The target is a DUF5615 domain-containing protein from Candidatus Lokiarchaeota archaeon.

Target sequence: MDFKLIADENIPNSVIKQLRGKGYKIVSIREMKRGIDDEEIIKLSNKKQKAIITMDKDFGYLTYYQKMNPYGIILLRINPQSPDIIYSTIMHVLNLIKSQNIDLKNRFIVTDGKTLRIRKY

Starting minibinder: NIDDLEGYDPRENPIITVEGIELEVLDPEPLATFELDGYETRIREFANVEDPSERWLIPQDIPLP

A model of the two together, with the target as the first chain:
């Protein structure tokens, strides 16, 4: 089961490499040659049908409350934000979503690494 | 407080409070149960009492003998 994902620029390259090593198809905003703004990320999400993963709480909450409606969005609220913890948090969330057959489309998911709070939009 | 599911029994406490939010368990049976790293983990689903469309998935970790 492969999730289609876009990793925001705050997701470290080492985490991206580990996730790709597990077979996940991830677009990394950090790897793009030019900066893209929040509106462009939202458009890319819908165009590619990929859920956004971000640790930027302002981006996550503003996207949801301003109804920018990406394909889907997962906000990681973790501390500390070391690469190992980021990776393990993402793996835990994706495994739980897969095992519980949760649709990422039109979902705003917030997690601290243990608990998932899920809202539809 | 996520760690407060230690010893949790949904039949005795169908409503809990996490971060000031009242959550009602949707099913006394867990959604999933698995073993990992010396624990039996039960995934439980709750709905926000004041907004039932908001769902929370919370693990209950039980140490294995």
């Amino acid at each position: 089961m492969d999730f289609k994902l876009i990793a925001d620029e705050n997701i470290p390259n080492s985490v991206i490499k580990q996730l790709r090593g597990k077979g996940y198809k991830i677009v990394s905003i950090r790897e793009m040659k030019r900066g893209i703004d929040d509106e462009e990320i939202i458009k890319l999400s819908n165009k590619k049908q990929k859920a956004i993963i971000t640790m930027d709480k302002d981006f996550g909450y503003l996207t949801y409350y301003q109804k920018m409606n990406p394909y889907g969005i997962i906000l990681l609220r973790i501390n500390p934000q070391s690469p190992d913890i980021i990776y393990s948090t993402i793996m835990h969330v994706l495994n739980l979503i897969k095992s519980q057959n949760i649709d990422l489309k039109n979902r705003f998911i917030v997690t601290d690494g243990k608990t998932l709070r899920i809202r539809k939009y | 407080n996520i760690d407060d599911l230690e010893g949790y029994d949904p039949r005795e406490n169908p409503i809990i409070t996490v971060e000031g939010i009242e959550l009602e368990v949707l099913d006394p049976e867990p959604l999933a149960t698995f073993e990992l790293d010396g624990y039996e983990t039960r995934i439980r689903e709750f709905a926000n009492v004041e907004d039932p469309s908001e769902r929370w998935l919370i693990p209950q970790d039980i140490p294995l003998p």

Nothing here has been measured: all structures and all effects on binding are computed predictions.

The first mutant, Pro59Phe, is predicted to bind more weakly than the starting design. Pro59, in the binder's fifth strand, rests against the target's Lys114 and Thr115. With phenylalanine there, the complex has no reliable placement. The larger ring may be hard to accommodate in this parent, which is kept.

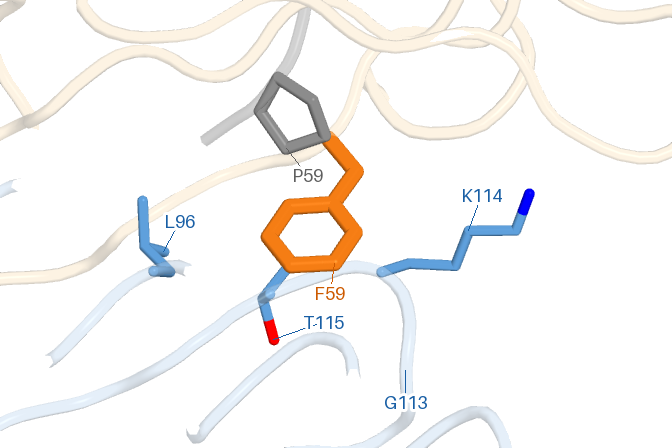
Pro59Phe near target Leu96, Lys114 and Thr115, with the old side chain gray, the new one orange and target residues blue. Only one of the repeated predictions is pictured each time, with dashes for its possible hydrogen bonds; the description keeps to bonds found in a majority of the models.

Ile21Met/Ile43Val leaves predicted binding about the same. In the binder's second and fourth strands, the isoleucines only graze target Arg117 and Leu96, respectively. Their replacements pack against those residues, and binder Phe34 also reaches Leu96. The extra contact brings no evident benefit, so the parent stays.

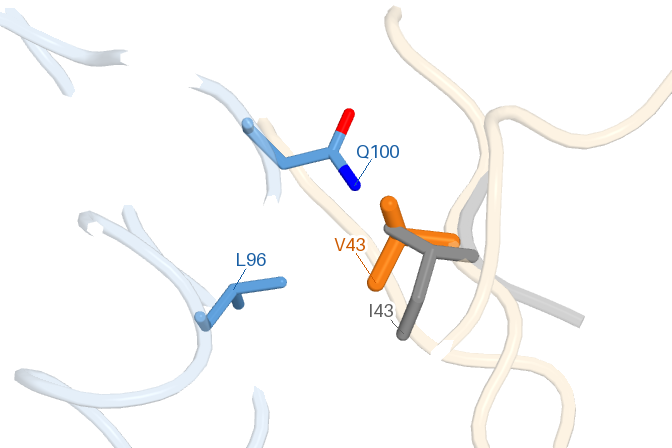
Ile43Val with target Leu96 and Gln100.

Leu57Asn is predicted to bind more weakly. Leu57, in the binder's fifth strand, hydrogen-bonds backbone to backbone with target Leu116 and lays its side chain against target Leu96, Leu116 and Ile118. The mutant has no dependable pose and is dropped. Asparagine is similar in size but polar, and probably pays to shed water in a hydrophobic patch that offers its amide no partner.

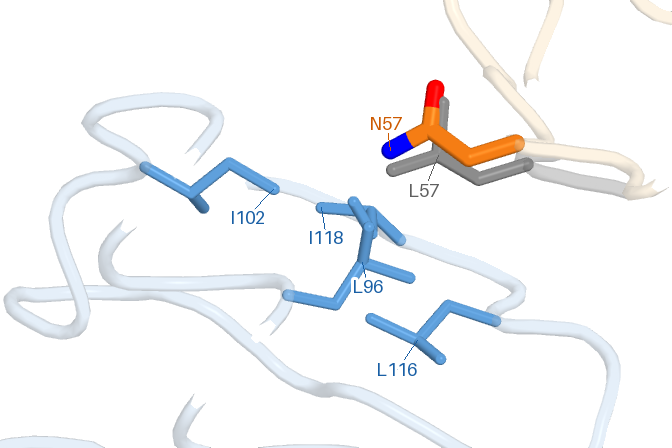
Leu57Asn laid onto the parent's pose, among target Leu96, Ile102, Leu116 and Ile118.

With Ser53Glu, predicted binding is essentially unchanged. This binder loop position skims target Ile118, and glutamate extends that only to glancing contact with Arg119 and Lys120. Binder Glu19 gains a salt bridge to target Arg77, while binder Glu54 loses its bridge to target Arg119 and binder Ile2 leaves target Thr115. The changes may offset each other, and the parent is retained.

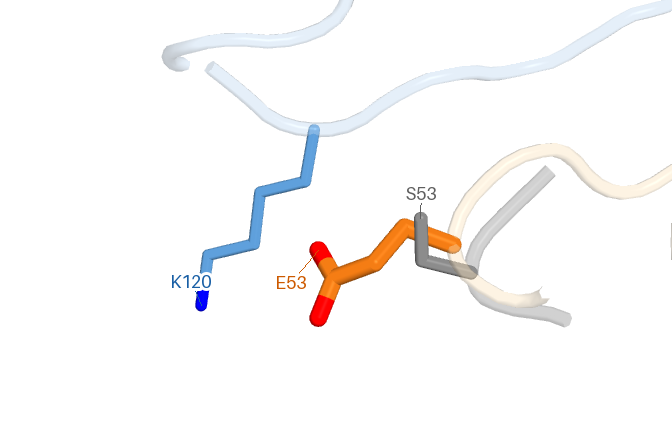
Ser53Glu beside target Lys120.

The mutant Glu19Lys/Pro59Leu is predicted to bind more weakly and is discarded. In the parent, Glu19 reaches from a binder loop to form a salt bridge with target Arg117. Lysine would put like charges together, while leucine alters the fifth strand where it meets target Lys114 and Thr115. No convincing pose emerges, and either replacement could be responsible.

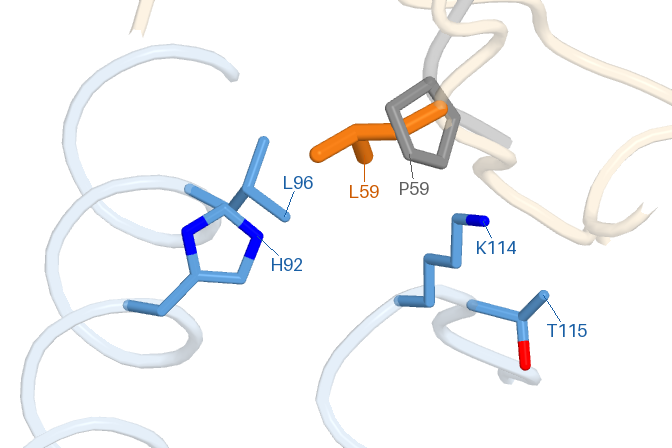
Pro59Leu with target His92, Leu96, Lys114 and Thr115.

Glu19Tyr/Ile21Met is also predicted to bind more weakly, again without a reliable pose. Tyrosine cannot make the salt bridge to target Arg117. Since Met21 was tolerated alongside Val43, suspicion falls on the loss of Glu19, though that replacement is not tested alone. The parent stands.

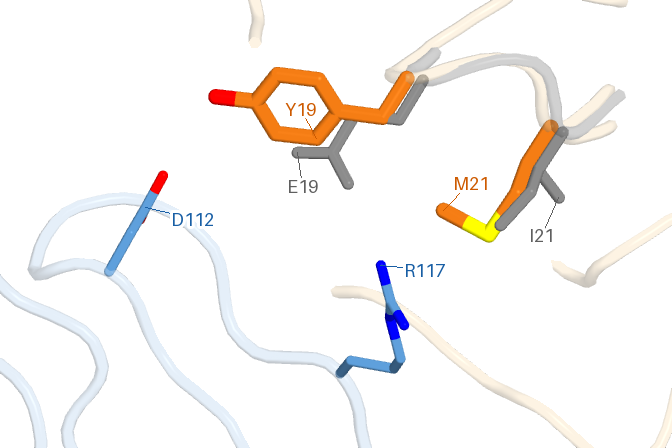
Glu19Tyr/Ile21Met laid onto the parent's pose, near target Asp112 and Arg117.

Leu57Tyr is predicted to bind more tightly and becomes the parent. Tyrosine keeps the backbone pairing with target Leu116 and the packing on Leu96, Leu116 and Ile118, and extends to target Ile102, although binder Ile2 loses touch with target Thr115. Taken with the asparagine result, this suggests that the patch rewards a broad, mostly nonpolar side chain.

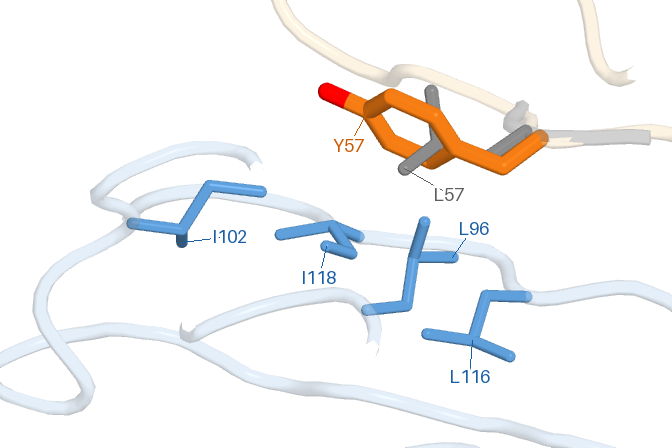
Leu57Tyr among target Leu96, Ile102, Leu116 and Ile118.

Phe34Tyr, in the binder's third strand, is predicted to bind more tightly and is carried forward. The replacement adds only a hydroxyl. Neither ring makes steady contact with the target, so the contacts do not explain the gain.

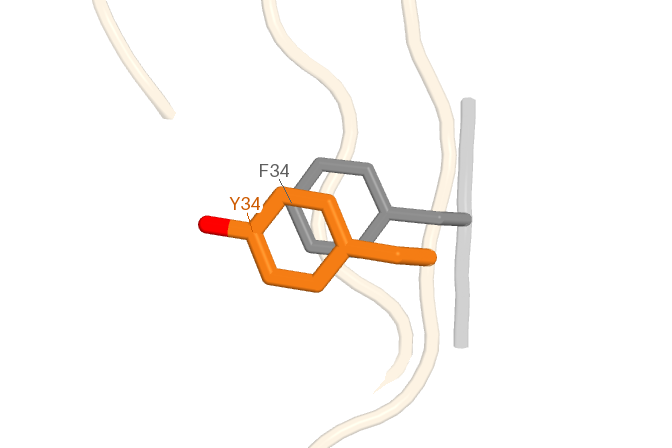
Phe34Tyr, with no target residue close enough to be drawn.

Pro59Phe/Asp61Lys is predicted to bind far more tightly and becomes the parent. Both positions lie in the binder's fifth strand, and the pose shifts. Where proline touched only target Lys114, Phe59 packs against His92, Leu96, Lys114 and Leu116 and makes a backbone hydrogen bond with the backbone of Lys114. Unlike proline, phenylalanine has a backbone NH available for strand pairing. Asp61 had no steady contact, whereas Lys61 lies against target His92 and hydrogen-bonds to the backbone of Gly113.

Binder Tyr34 now packs on target His92 and Asn95 and hydrogen-bonds to His92. Binder Glu54 gives up its salt bridge to target Arg117, and binder Tyr57 leaves target Ile102. Pro59Phe alone weakened predicted binding in the starting design, so its value here may depend on Lys61, on the tyrosines acquired since, or on both.

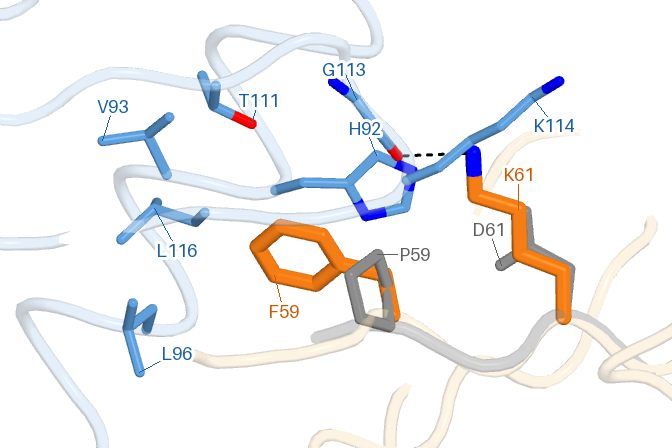
Pro59Phe/Asp61Lys with the old binder laid onto the new pose, near target His92, Leu96, Gly113, Lys114 and Leu116.

Leu36Met/Glu54Gln makes little difference to predicted binding and is not kept. In the binder's third strand, methionine covers target Ser88, Met91 and His92 as leucine does, consistent with their similar hydrophobic character. In the loop before the fifth strand, Gln54 loses glutamate's packing against target Arg117. Binder Ile58 gains contact with target Thr115, and binder Asp37 loses its hydrogen bond to target Ser88.

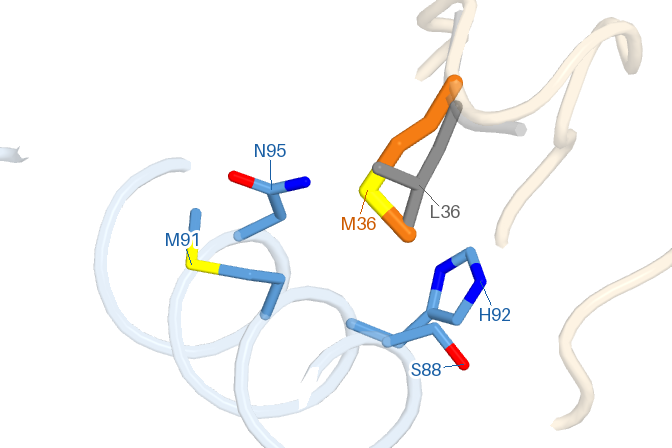
Leu36Met with target Ser88, Met91, His92 and Asn95.

Ile2Lys is predicted to bind about as well as the parent, which stays. Ile2, in a loop near the binder's N terminus, has no steady contact at this stage. Lys2 hydrogen-bonds through its backbone to target Lys114, but a bond from a potentially mobile end may be worth little.

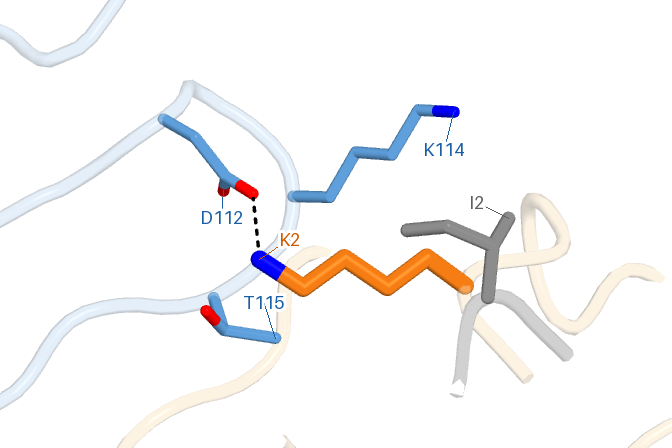
Ile2Lys near target Asp112, Lys114 and Thr115.

Gly7Lys/Leu31Val is predicted to bind more tightly, and both replacements are carried forward. Binder loop position 7 has no steady target contact before or after. In the third strand, Val31 keeps leucine's packing against target Gln100 and adds a hydrogen bond to it from the binder backbone. The shorter side chain, well suited to strands, may allow a closer approach, but the credit cannot be divided between the replacements.

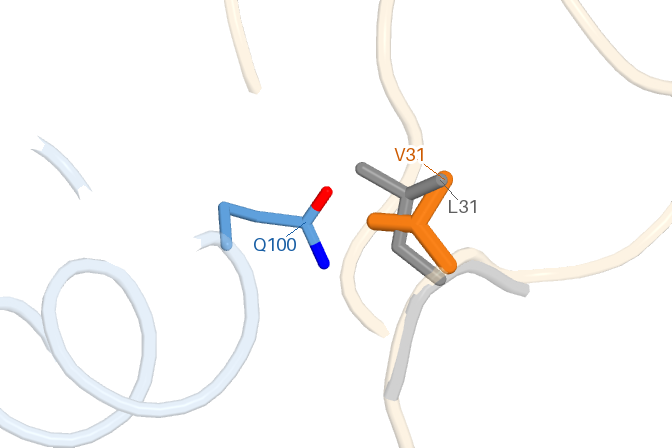
Leu31Val beside target Gln100.

Tyr34Lys is predicted to bind far more weakly and is rejected. Lysine keeps neither tyrosine's hydrogen bond to target His92 nor its packing on His92 and Asn95. Binder Val18, Val31 and Leu36 also lose interactions, with target Thr115, Gln100 and Met91, respectively. New contacts elsewhere, including a salt bridge from binder Asp51 to target Arg119, do not compensate. A flexible, charged chain seems a poor substitute for a ring against this helix.

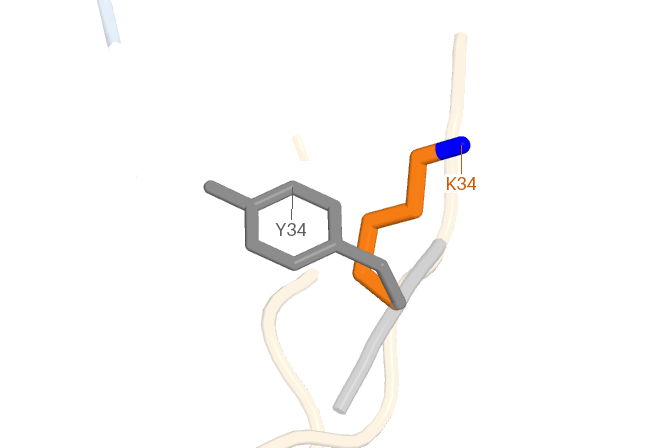
Tyr34Lys with the old binder laid onto the new pose and no target residue close enough to be drawn.

Thr41Asn/Ile58Tyr is predicted to bind more weakly, so the parent is kept. Position 41, in the binder's fourth strand, still packs on target His92, and position 58, in the fifth, still only brushes target Lys114 and Thr115. The visible loss is at binder Lys61, which lets go of target His92 and Gly113. Both replacements remove beta-branched residues, which favor strands, so either might unsettle the sheet.

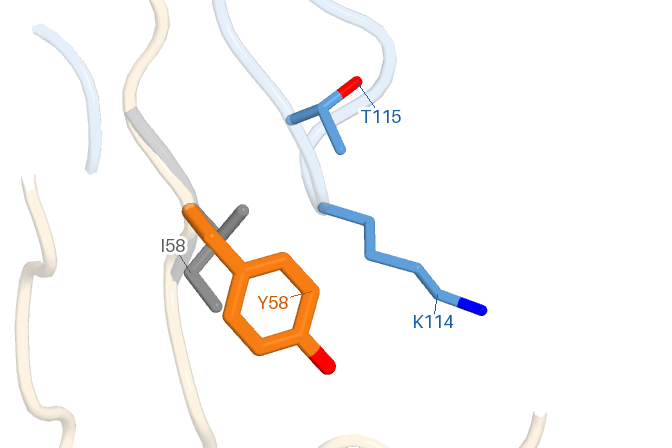
Ile58Tyr near target Lys114 and Thr115.

Lys61Tyr is likewise predicted to bind more weakly and is dropped. Tyrosine preserves both the packing on target His92 and the hydrogen bond to the Gly113 backbone. Binder Tyr57 regains target Ile102, while binder Asp37 loses its bond to target Ser88. Lysine's charge or flexibility may matter, but the contacts give no clear explanation.

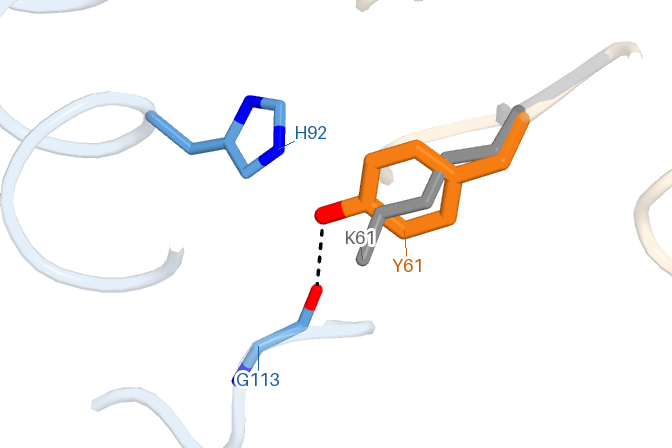
Lys61Tyr with target His92 and Gly113.

For Thr41Ile/Glu54Asp, predicted binding holds roughly level, and the parent remains. Isoleucine, beta-branched like threonine, still packs on target His92. Glu54 lies against target Arg117 and forms a salt bridge with Arg119, whereas the shorter aspartate bridges to Arg117 instead. Binder Leu36 trades target His92 for Ser88, and the hydrogen bonds from binder Asp37 and Lys61 disappear without an evident net cost.

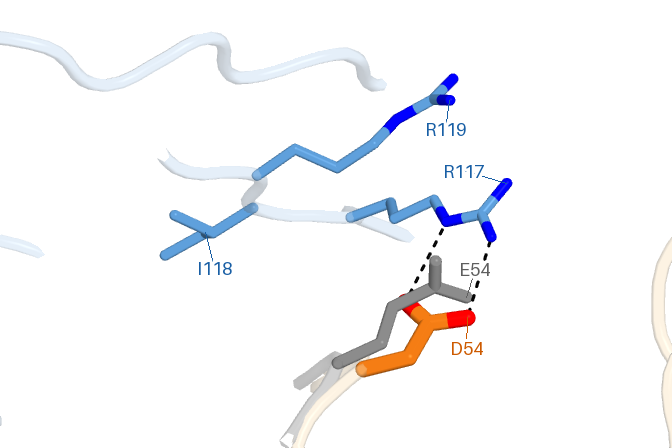
Glu54Asp near target Arg117, Ile118 and Arg119.

Ala32Ile/Glu54Gln is predicted to bind more weakly and is set aside. In the binder's third strand, Ile32 packs against target Ser99, which alanine only grazes, but neutral Gln54 loses both target arginines. Binder Phe59 swaps target Leu96 for Thr115, and binder Leu36 and Asp37 lose target Met91 and Ser88. Gln54 was tolerated with Met36 in an earlier parent, so the lost charge need not be the cause; the bulk of Ile32 may also disturb the fit.

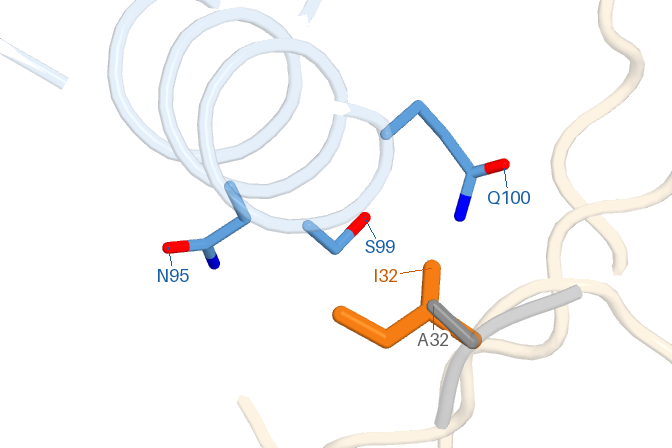
Ala32Ile with target Asn95, Ser99 and Gln100.

Val18Leu has no appreciable effect on predicted binding and is not adopted. Either side chain packs on target Thr115 from the binder's first strand, suggesting room for modest changes in size. Binder Trp56 loses contact with Thr115, while binder Glu54 gains a salt bridge to target Arg117.

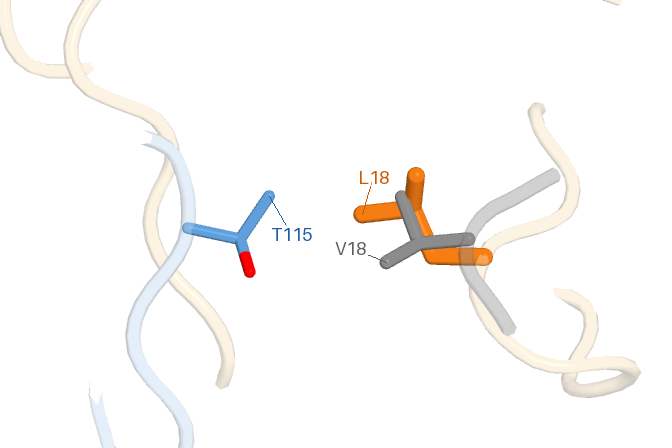
Val18Leu beside target Thr115.

Leu36Asp is predicted to bind far more weakly and is discarded. Leucine packs against target Met91 and His92, but aspartate makes no steady contact. Binder Asp37, Thr41 and Val18 also lose their hold on target Ser88, His92 and Thr115, respectively. Given that methionine was tolerated here, a short, charged side chain probably fails because this surface needs hydrophobic cover.

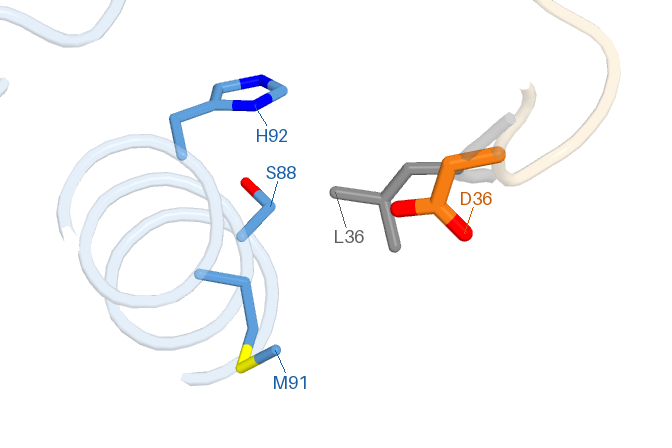
Leu36Asp near target Ser88, Met91 and His92.

The best design overall is Gly7Lys/Leu31Val/Phe34Tyr/Leu57Tyr/Pro59Phe/Asp61Lys. It has a confidently modelled interface and is predicted to bind far more tightly than the starting design.

Final sequence: NIDDLEKYDPRENPIITVEGIELEVLDPEPVATYELDGYETRIREFANVEDPSERWYIFQKIPLP

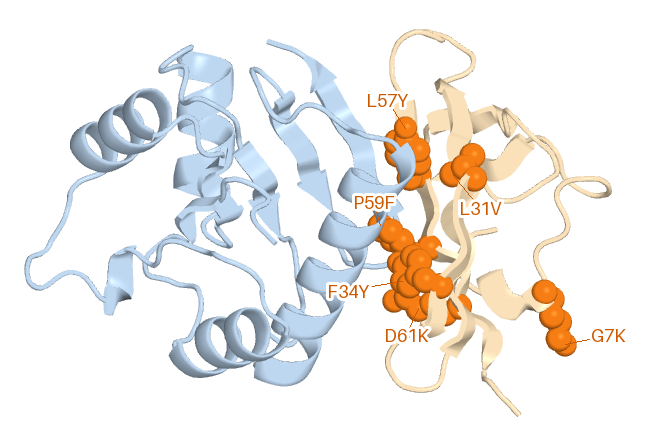
The final complex, with the target pale blue, the binder pale orange and side chains that differ from the start shown as orange spheres.

The predictions favor a binder that pairs with the target's strand while covering the neighboring helix. Binder Arg55, Tyr57 and Phe59 supply backbone pairing to target Ile118, Leu116 and Lys114. The rings at 57 and 59 cover the hydrophobic surface around target Leu96 and Leu116, although Phe59 is favored only in the company of Lys61, Tyr34 and Tyr57.

Around target His92, the preferred binder residues are tyrosine at 34, a hydrophobic leucine or methionine at 36, and lysine over tyrosine at 61, with threonine or isoleucine accepted at 41. Val31, introduced together with Lys7, meets target Gln100. An acid at binder position 54 complements target Arg117 and Arg119, though it does not appear essential.

The predictions argue most strongly against lysine at 34 and aspartate at 36, and also against asparagine at 57. Replacing binder Glu19 calls for caution, although the evidence comes only from double mutants. Added contacts at the margins, as at binder positions 2 and 53, bring little predicted benefit.